The target is a DUF3347 domain-containing protein from Chryseobacterium.

Target sequence: MPLPATPDTSIGKNAGETATGGFSIAPIVADYLSLKNALVSDDANAAADAGKKLFATLNKVDMKTVPADNHKKYMDITDDIKENAEHIGDNAGKIDHQREHLASLSEDISDLITLFGSPQALYQDHCPMFNDGKGAIWLSESKAIKNPYYGSKMITCGMVEKTFN

Starting minibinder: VKSLAERLIEKLDEYEEENGLSKEEKEMIRGFKKFLRGLKEKGASDEKMQRYFNSFMNSFMAYVKSRQ

Backbone model:
Amino acid sequence: MPLPATPDTSIGKNAGETATGGFSIAPIVADYLSLKNALVSDDANAAADAGKKLFATLNKVDMKTVPADNHKKYMDITDDIKENAEHIGDNAGKIDHQREHLASLSEDISDLITLFGSPQALYQDHCPMFNDGKGAIWLSESKAIKNPYYGSKMITCGMVEKTFN
Amino acid sequence: VKSLAERLIEKLDEYEEENGLSKEEKEMIRGFKKFLRGLKEKGASDEKMQRYFNSFMNSFMAYVKSRQ
């Protein structure tokens, strides 16, 4: 008789490779990082372009590829991402408004990464004084602090508080 | 006995009083003071609080010095 069955070791990992293939949040994360980096550079026009690209990327996702038991959570998160991306895309002349939407967008990206796993090493950073001291997070591909909420004014302000992957 | 948060807030108040800060800069300081109070209420370590203060002040003082 074989040894006693091991405990199920599938817990806590990316819940199953999708059998249909094709689904990845990597394009969504890449577009978010482009948007965040535009705001690091104080570039509202580049941020708006990146917001429009993120919105288009989300509309191209084939829902059949999204694991079925995550459809509701995926739709809830990405509906918020689409809304914030659209507002950023519509506000090329208003970087302060774009940064307000970045705060909500960054929370949604963190939730998406938590649900599906991170496609690359990411650092979740915290800006302490944004929104009258409520603070805001962002995700970065680098450990170096480059603050997208204040850009060149306060480029190194913040701290890494969480690491993905 | 004053907490670290209270001592750091006093340093921010002194800096603001000694320097002619813009409206935006005063808003940054106000937000950061609220953040420090929040850290104290959540029981954050003195080390974490000091690291945030140093990060903020290094960036903030450089910004204030550089503007015309």

All structures and changes in binding described here come from computer prediction, not from laboratory measurement.

What happens when the binder's phenylalanine 32 goes to valine and phenylalanine 56 to lysine? Predicted affinity falls sharply, and the binder can no longer be placed reliably. In the starting design, Phe32 rests on the target's Pro128, and Phe56 on its Met129, Met154 and Cys157. Shrinking one side chain and charging the other probably spoils this nonpolar contact, though either could be responsible.

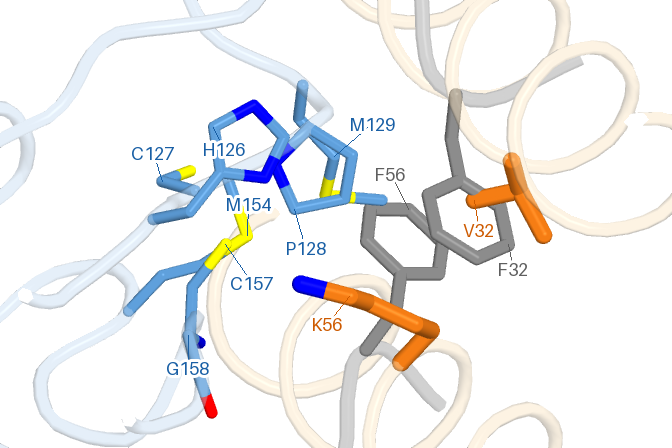
Phenylalanine 32 to valine and phenylalanine 56 to lysine near the target's Pro128, Met129, Met154 and Cys157, with old side chains gray, new ones orange and target residues blue. Each close-up shows one of several predicted models, with close polar atoms joined by dashes; the discussion ignores those that don't recur across predictions.

How does the starting design respond to changing tyrosine 63 to glutamate? The modelled interface improves, making this the best design so far. Both side chains, on the binder's third helix, lie against the target's Lys153. A negative charge may suit that lysine, although no salt bridge appears between them.

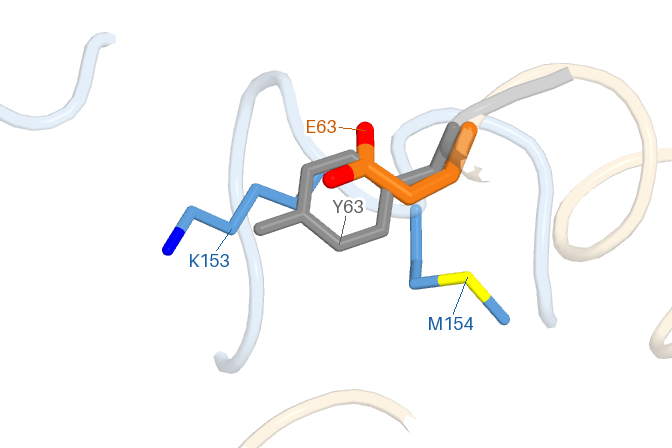
Tyrosine 63 to glutamate, with the target's Lys153 and Met154.

What about taking that glutamate 63 to aspartate? Predicted affinity decreases greatly, so glutamate stays. Aspartate has the same charge and still meets the target's Lys153, so the contacts do not explain the drop. Its shorter reach may matter.

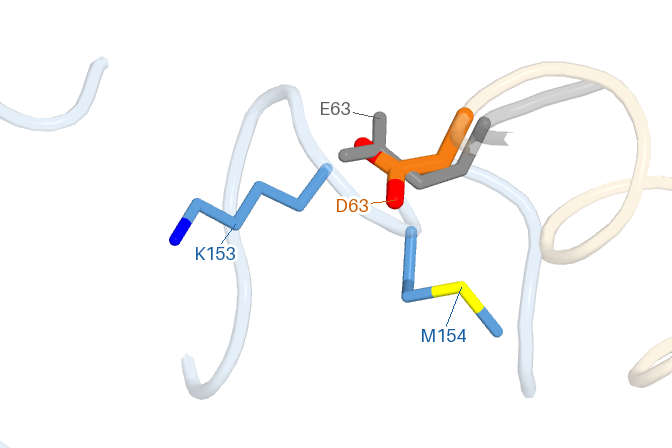
Glutamate 63 to aspartate, with the target's Lys153 and Met154.

What comes of changing phenylalanine 35 to glutamate and phenylalanine 60 to alanine? The modelled interface deteriorates badly, leaving no dependable binding arrangement. Phe35, on the binder's second helix, covers the target's His126 and Pro128, while Phe60, on the third, meets its Met154. Both mutations remove nonpolar surface, a likely cost that cannot be divided between them.

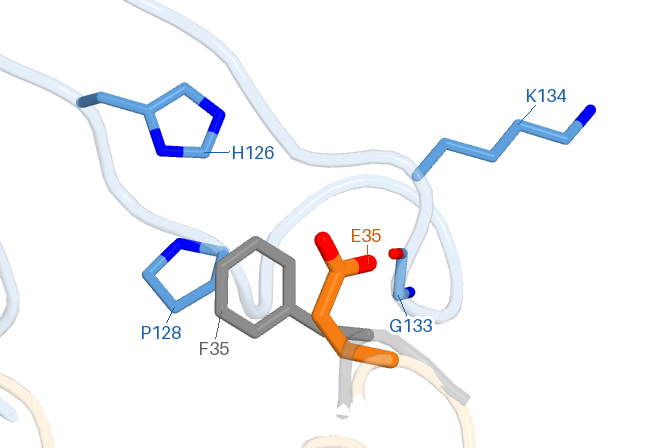
Phenylalanine 35 to glutamate, with the target's His126, Pro128, Gly133 and Lys134.

How does a design fare with glycine 31 to histidine and serine 59 to leucine? Predicted affinity falls steeply, and the binder's position becomes uncertain. Gly31 only grazes the target's Met129, Asp132 and Gly133, while Ser59 touches its Met154 and hydrogen bonds to Thr156. Leucine cannot make that side-chain bond, and either larger residue might crowd the target's loops.

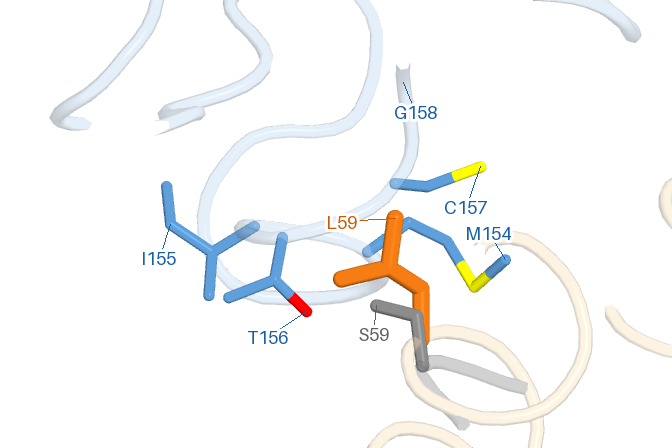
Serine 59 to leucine, laid onto the earlier design's pose, with the target's Met154 through Gly158.

What follows from phenylalanine 60 to leucine together with glutamate 63 to histidine? Predicted affinity rises, and both mutations carry forward in the best design so far. The partners are unchanged: Leu60 meets the target's Met154 and His63 its Lys153. Leucine may fit the flexible methionine more comfortably, but neither mutation can be credited alone. In this pairing, position 63 needs no negative charge.

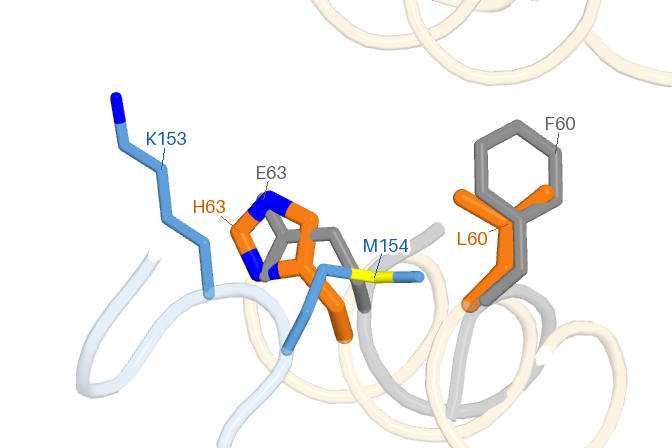
Phenylalanine 60 to leucine and glutamate 63 to histidine, with the target's Lys153 and Met154.

What is the effect of methionine 28 to alanine with glycine 31 to leucine? The modelled interface deteriorates markedly. The binder's Met28 spans the target's Met129, Tyr150 and Met154, whereas alanine just brushes Met129. Leu31 makes fuller contact with the target's Met129, Asp132 and Gly133, but the binder's Phe56 loses Cys157 and its Leu60 loses Met154. The added bulk apparently fails to make up for the lost nonpolar contact.

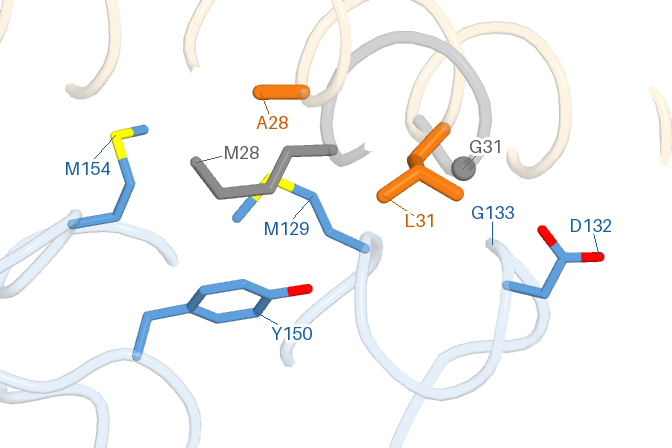
Methionine 28 to alanine and glycine 31 to leucine, with the target's Met129, Asp132, Gly133, Tyr150 and Met154.

Where does changing phenylalanine 35 to tryptophan lead? To a large decrease in predicted affinity. Tryptophan keeps the contacts with the target's His126 and Pro128 and adds Gly133, so no lost contact accounts for the result. The larger ring system may sit less comfortably here.

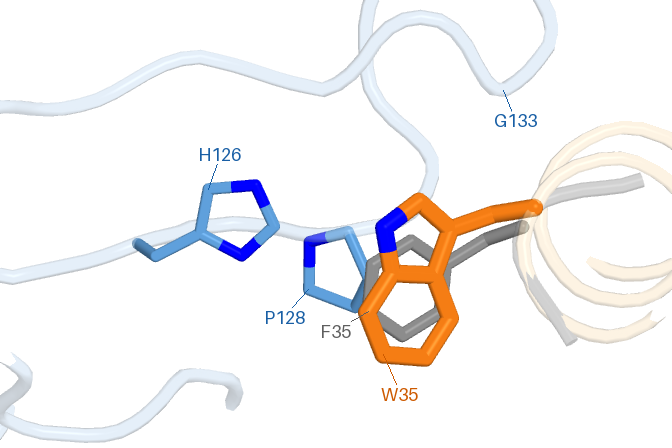
Phenylalanine 35 to tryptophan, with the target's His126, Pro128 and Gly133.

What does arginine 30 to isoleucine do? Predicted affinity falls a long way. Arg30, on the binder's second helix, forms a salt bridge with the target's Asp132, while the shorter, uncharged isoleucine finds no lasting partner. The binder's Ser59 gains a hydrogen bond to the backbone of the target's Cys157, but its Met28 loses Met129. The missing charge pair is the likeliest cause.

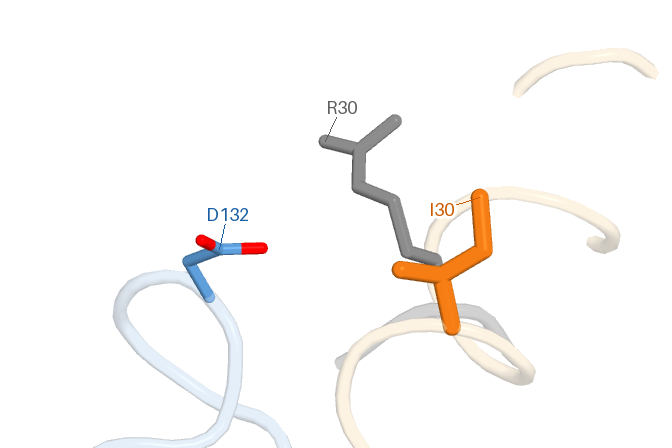
Arginine 30 to isoleucine, with the target's Asp132.

And phenylalanine 32 to tyrosine, combined with arginine 51 to glutamine? The modelled interface deteriorates severely, with no trustworthy placement of the binder. Phe32 normally meets the target's Pro128, and Arg51 lies along its Met159. Tyrosine brings a hydroxyl to a nonpolar contact, and glutamine shortens and neutralizes the arginine; either might be at fault.

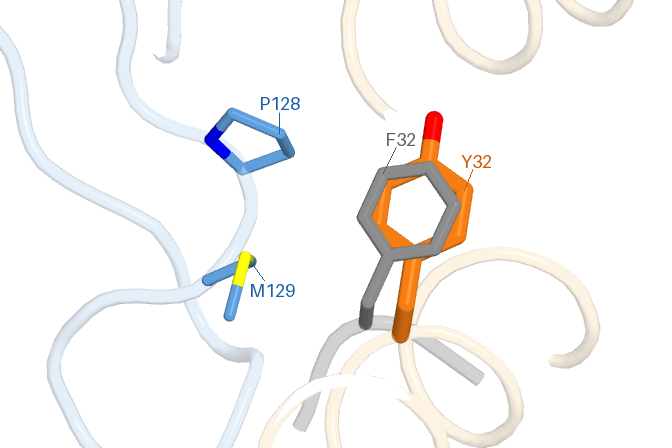
Phenylalanine 32 to tyrosine, with the target's Pro128 and Met129.

What if tyrosine 52 alone goes to glutamate? Predicted affinity decreases drastically, and no reliable complex emerges. Tyr52, on the binder's third helix, hydrogen bonds to the target's strand residues His126 and Glu161 while resting against Pro128 and Met159. Glutamate gives up the ring and the hydroxyl, and would probably be repelled by Glu161.

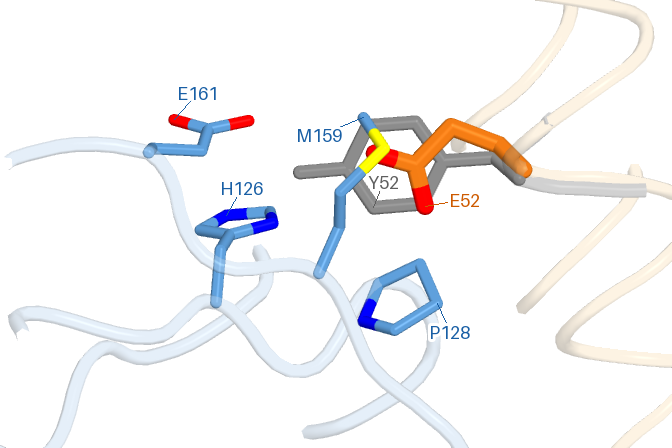
Tyrosine 52 to glutamate, laid onto the earlier design's pose, with the target's His126, Pro128, Met159 and Glu161.

How does glutamate 24 to arginine play out alongside serine 59 to leucine? There is a steep fall in predicted affinity, and the binding arrangement is left in doubt. The binder's Glu24 forms a salt bridge with the target's Lys153, which arginine would replace with a pairing of like charges. Ser59 now nestles against the target's Met154 and Cys157, where leucine may be too large. The two effects cannot be separated.

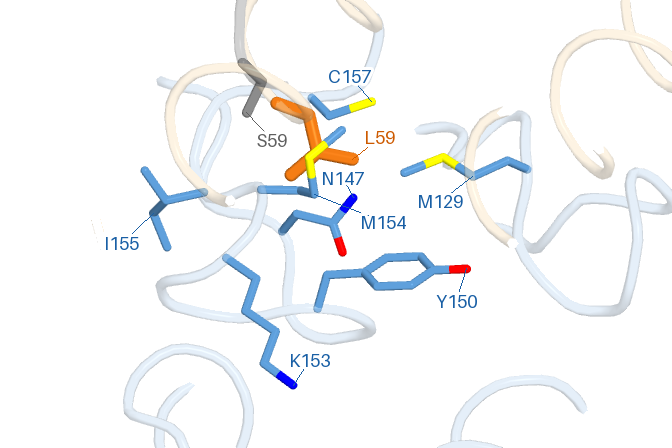
Serine 59 to leucine, laid onto the earlier design's pose, with target residues including Tyr150, Lys153, Met154 and Cys157.

What results from glutamate 24 to lysine plus lysine 34 to arginine? The modelled interface deteriorates greatly. Lys24 touches the target's Tyr150 instead of pairing with Lys153. Arg34 remains against the target's Asp132 but, despite its positive charge, lacks the salt bridge that Lys34 makes. Losing either charge pair could explain the outcome.

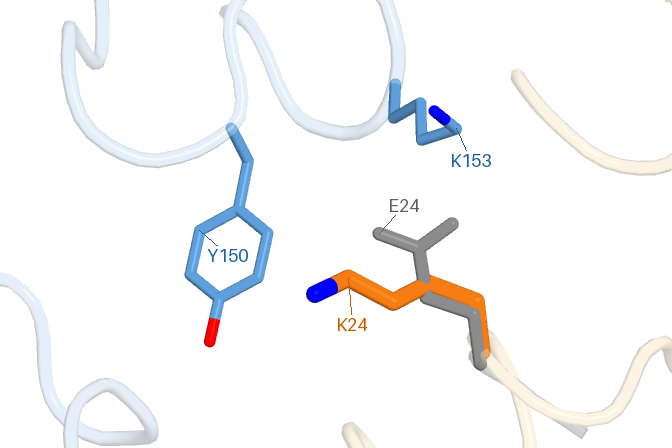
Glutamate 24 to lysine, with the target's Tyr150 and Lys153.

What happens with lysine 48 to alanine? Predicted affinity falls heavily. In the best design so far, Lys48 only skims the target's Met159 and Glu161, and alanine makes no persistent contact. The binder's Ser59 and His63 even gain hydrogen bonds to the backbone of the target's Cys157 and Lys153, respectively. The contacts explain little, but Lys48 forms a salt bridge with Glu161 in the starting design, so its charge may still matter.

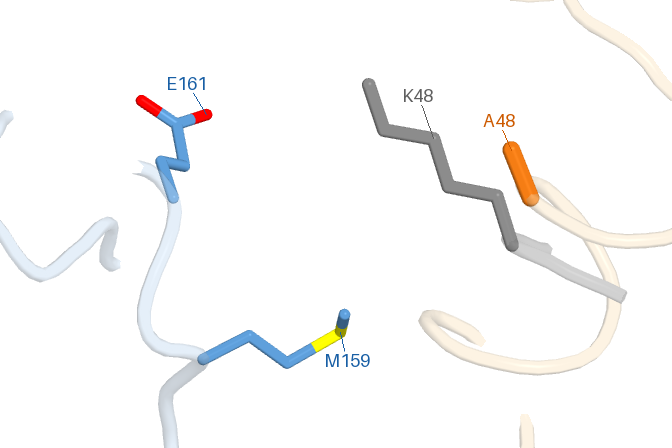
Lysine 48 to alanine, with the target's Met159 and Glu161.

How does the design take glycine 31 to lysine and phenylalanine 32 to leucine? Predicted affinity holds about level, and neither mutation is kept. Lys31 settles against the target's Met129 and Asp132, and Leu32 retains Pro128. The binder's Phe35 also reaches the target's Gly133, and its Ser59 hydrogen bonds to the backbone of Met154 and Ile155. Leucine seems an adequate nonpolar substitute in this pairing, though gains and losses could be cancelling.

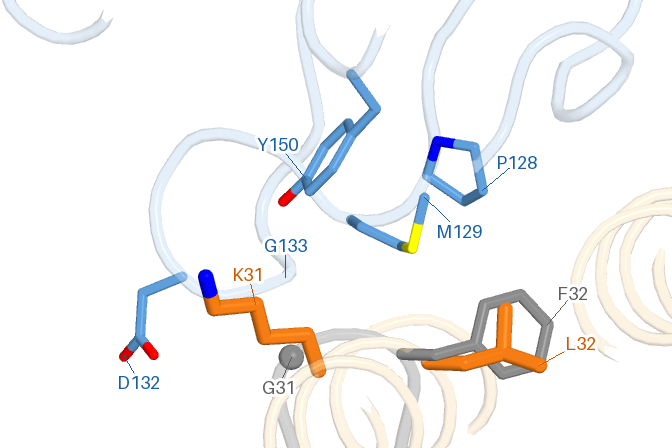
Glycine 31 to lysine and phenylalanine 32 to leucine, with the target's Pro128, Met129, Asp132, Gly133 and Tyr150.

What comes of lysine 34 to leucine with serine 59 to leucine? Predicted affinity decreases sharply, and the binder sits differently on the target. Leu34 loses the salt bridge to the target's Asp132 and finds no stable replacement. Leu59 leaves the target's Met154, meeting Pro128, Cys157, Gly158 and Met159. The shift suggests that leucine fits poorly in serine's place, although the lost charge may also contribute.

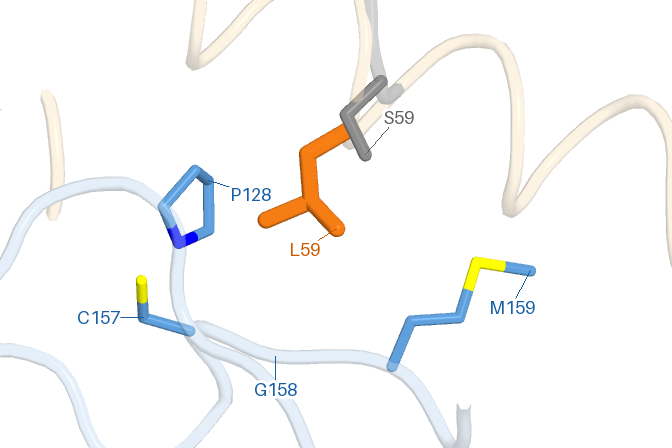
Serine 59 to leucine, with the old binder laid onto the new pose and the target's Pro128, Cys157, Gly158 and Met159.

Which design is best overall? The one with phenylalanine 60 to leucine and tyrosine 63 to histidine, the latter reached by way of glutamate. Its modelled interface is confidently predicted and improves greatly on the start.

Final sequence: VKSLAERLIEKLDEYEEENGLSKEEKEMIRGFKKFLRGLKEKGASDEKMQRYFNSFMNSLMAHVKSRQ

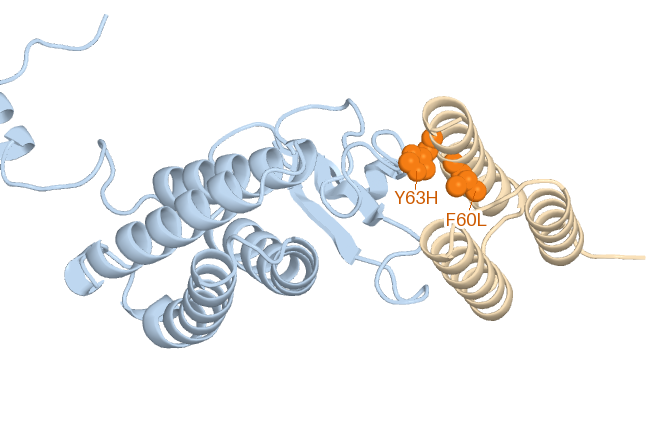
The final complex, with the target pale blue, the binder pale orange and the side chains that differ from the start as orange spheres.

So what does this target want from a binder? The predictions favor nonpolar cover for its loops around Pro128, Met129 and Met154, supplied by the binder's Met28, Phe32, Phe35, Phe56 and Leu60. They favor tyrosine at binder position 52, combining ring contact with hydrogen bonds to the target's His126 and Glu161. The best design also has small serines at 55 and 59, with Ser55 bonding to the target's backbone at Thr156 and Gly158.

Around this core, the predictions favor complementary charges: the binder's Arg30 and Lys34 for the target's Asp132, Glu24 for its Lys153, and Lys48 near its Glu161. At binder position 63, they favor glutamate over tyrosine or aspartate, and histidine with Leu60 does better still.

The clearest changes to avoid, each tested alone, are tryptophan at binder position 35, glutamate at 52, aspartate at 63, isoleucine at 30 and alanine at 48. Leucine at 59, a positive charge at 24, and very small or charged residues in the nonpolar core also fare poorly in the predictions, though only ever alongside another mutation.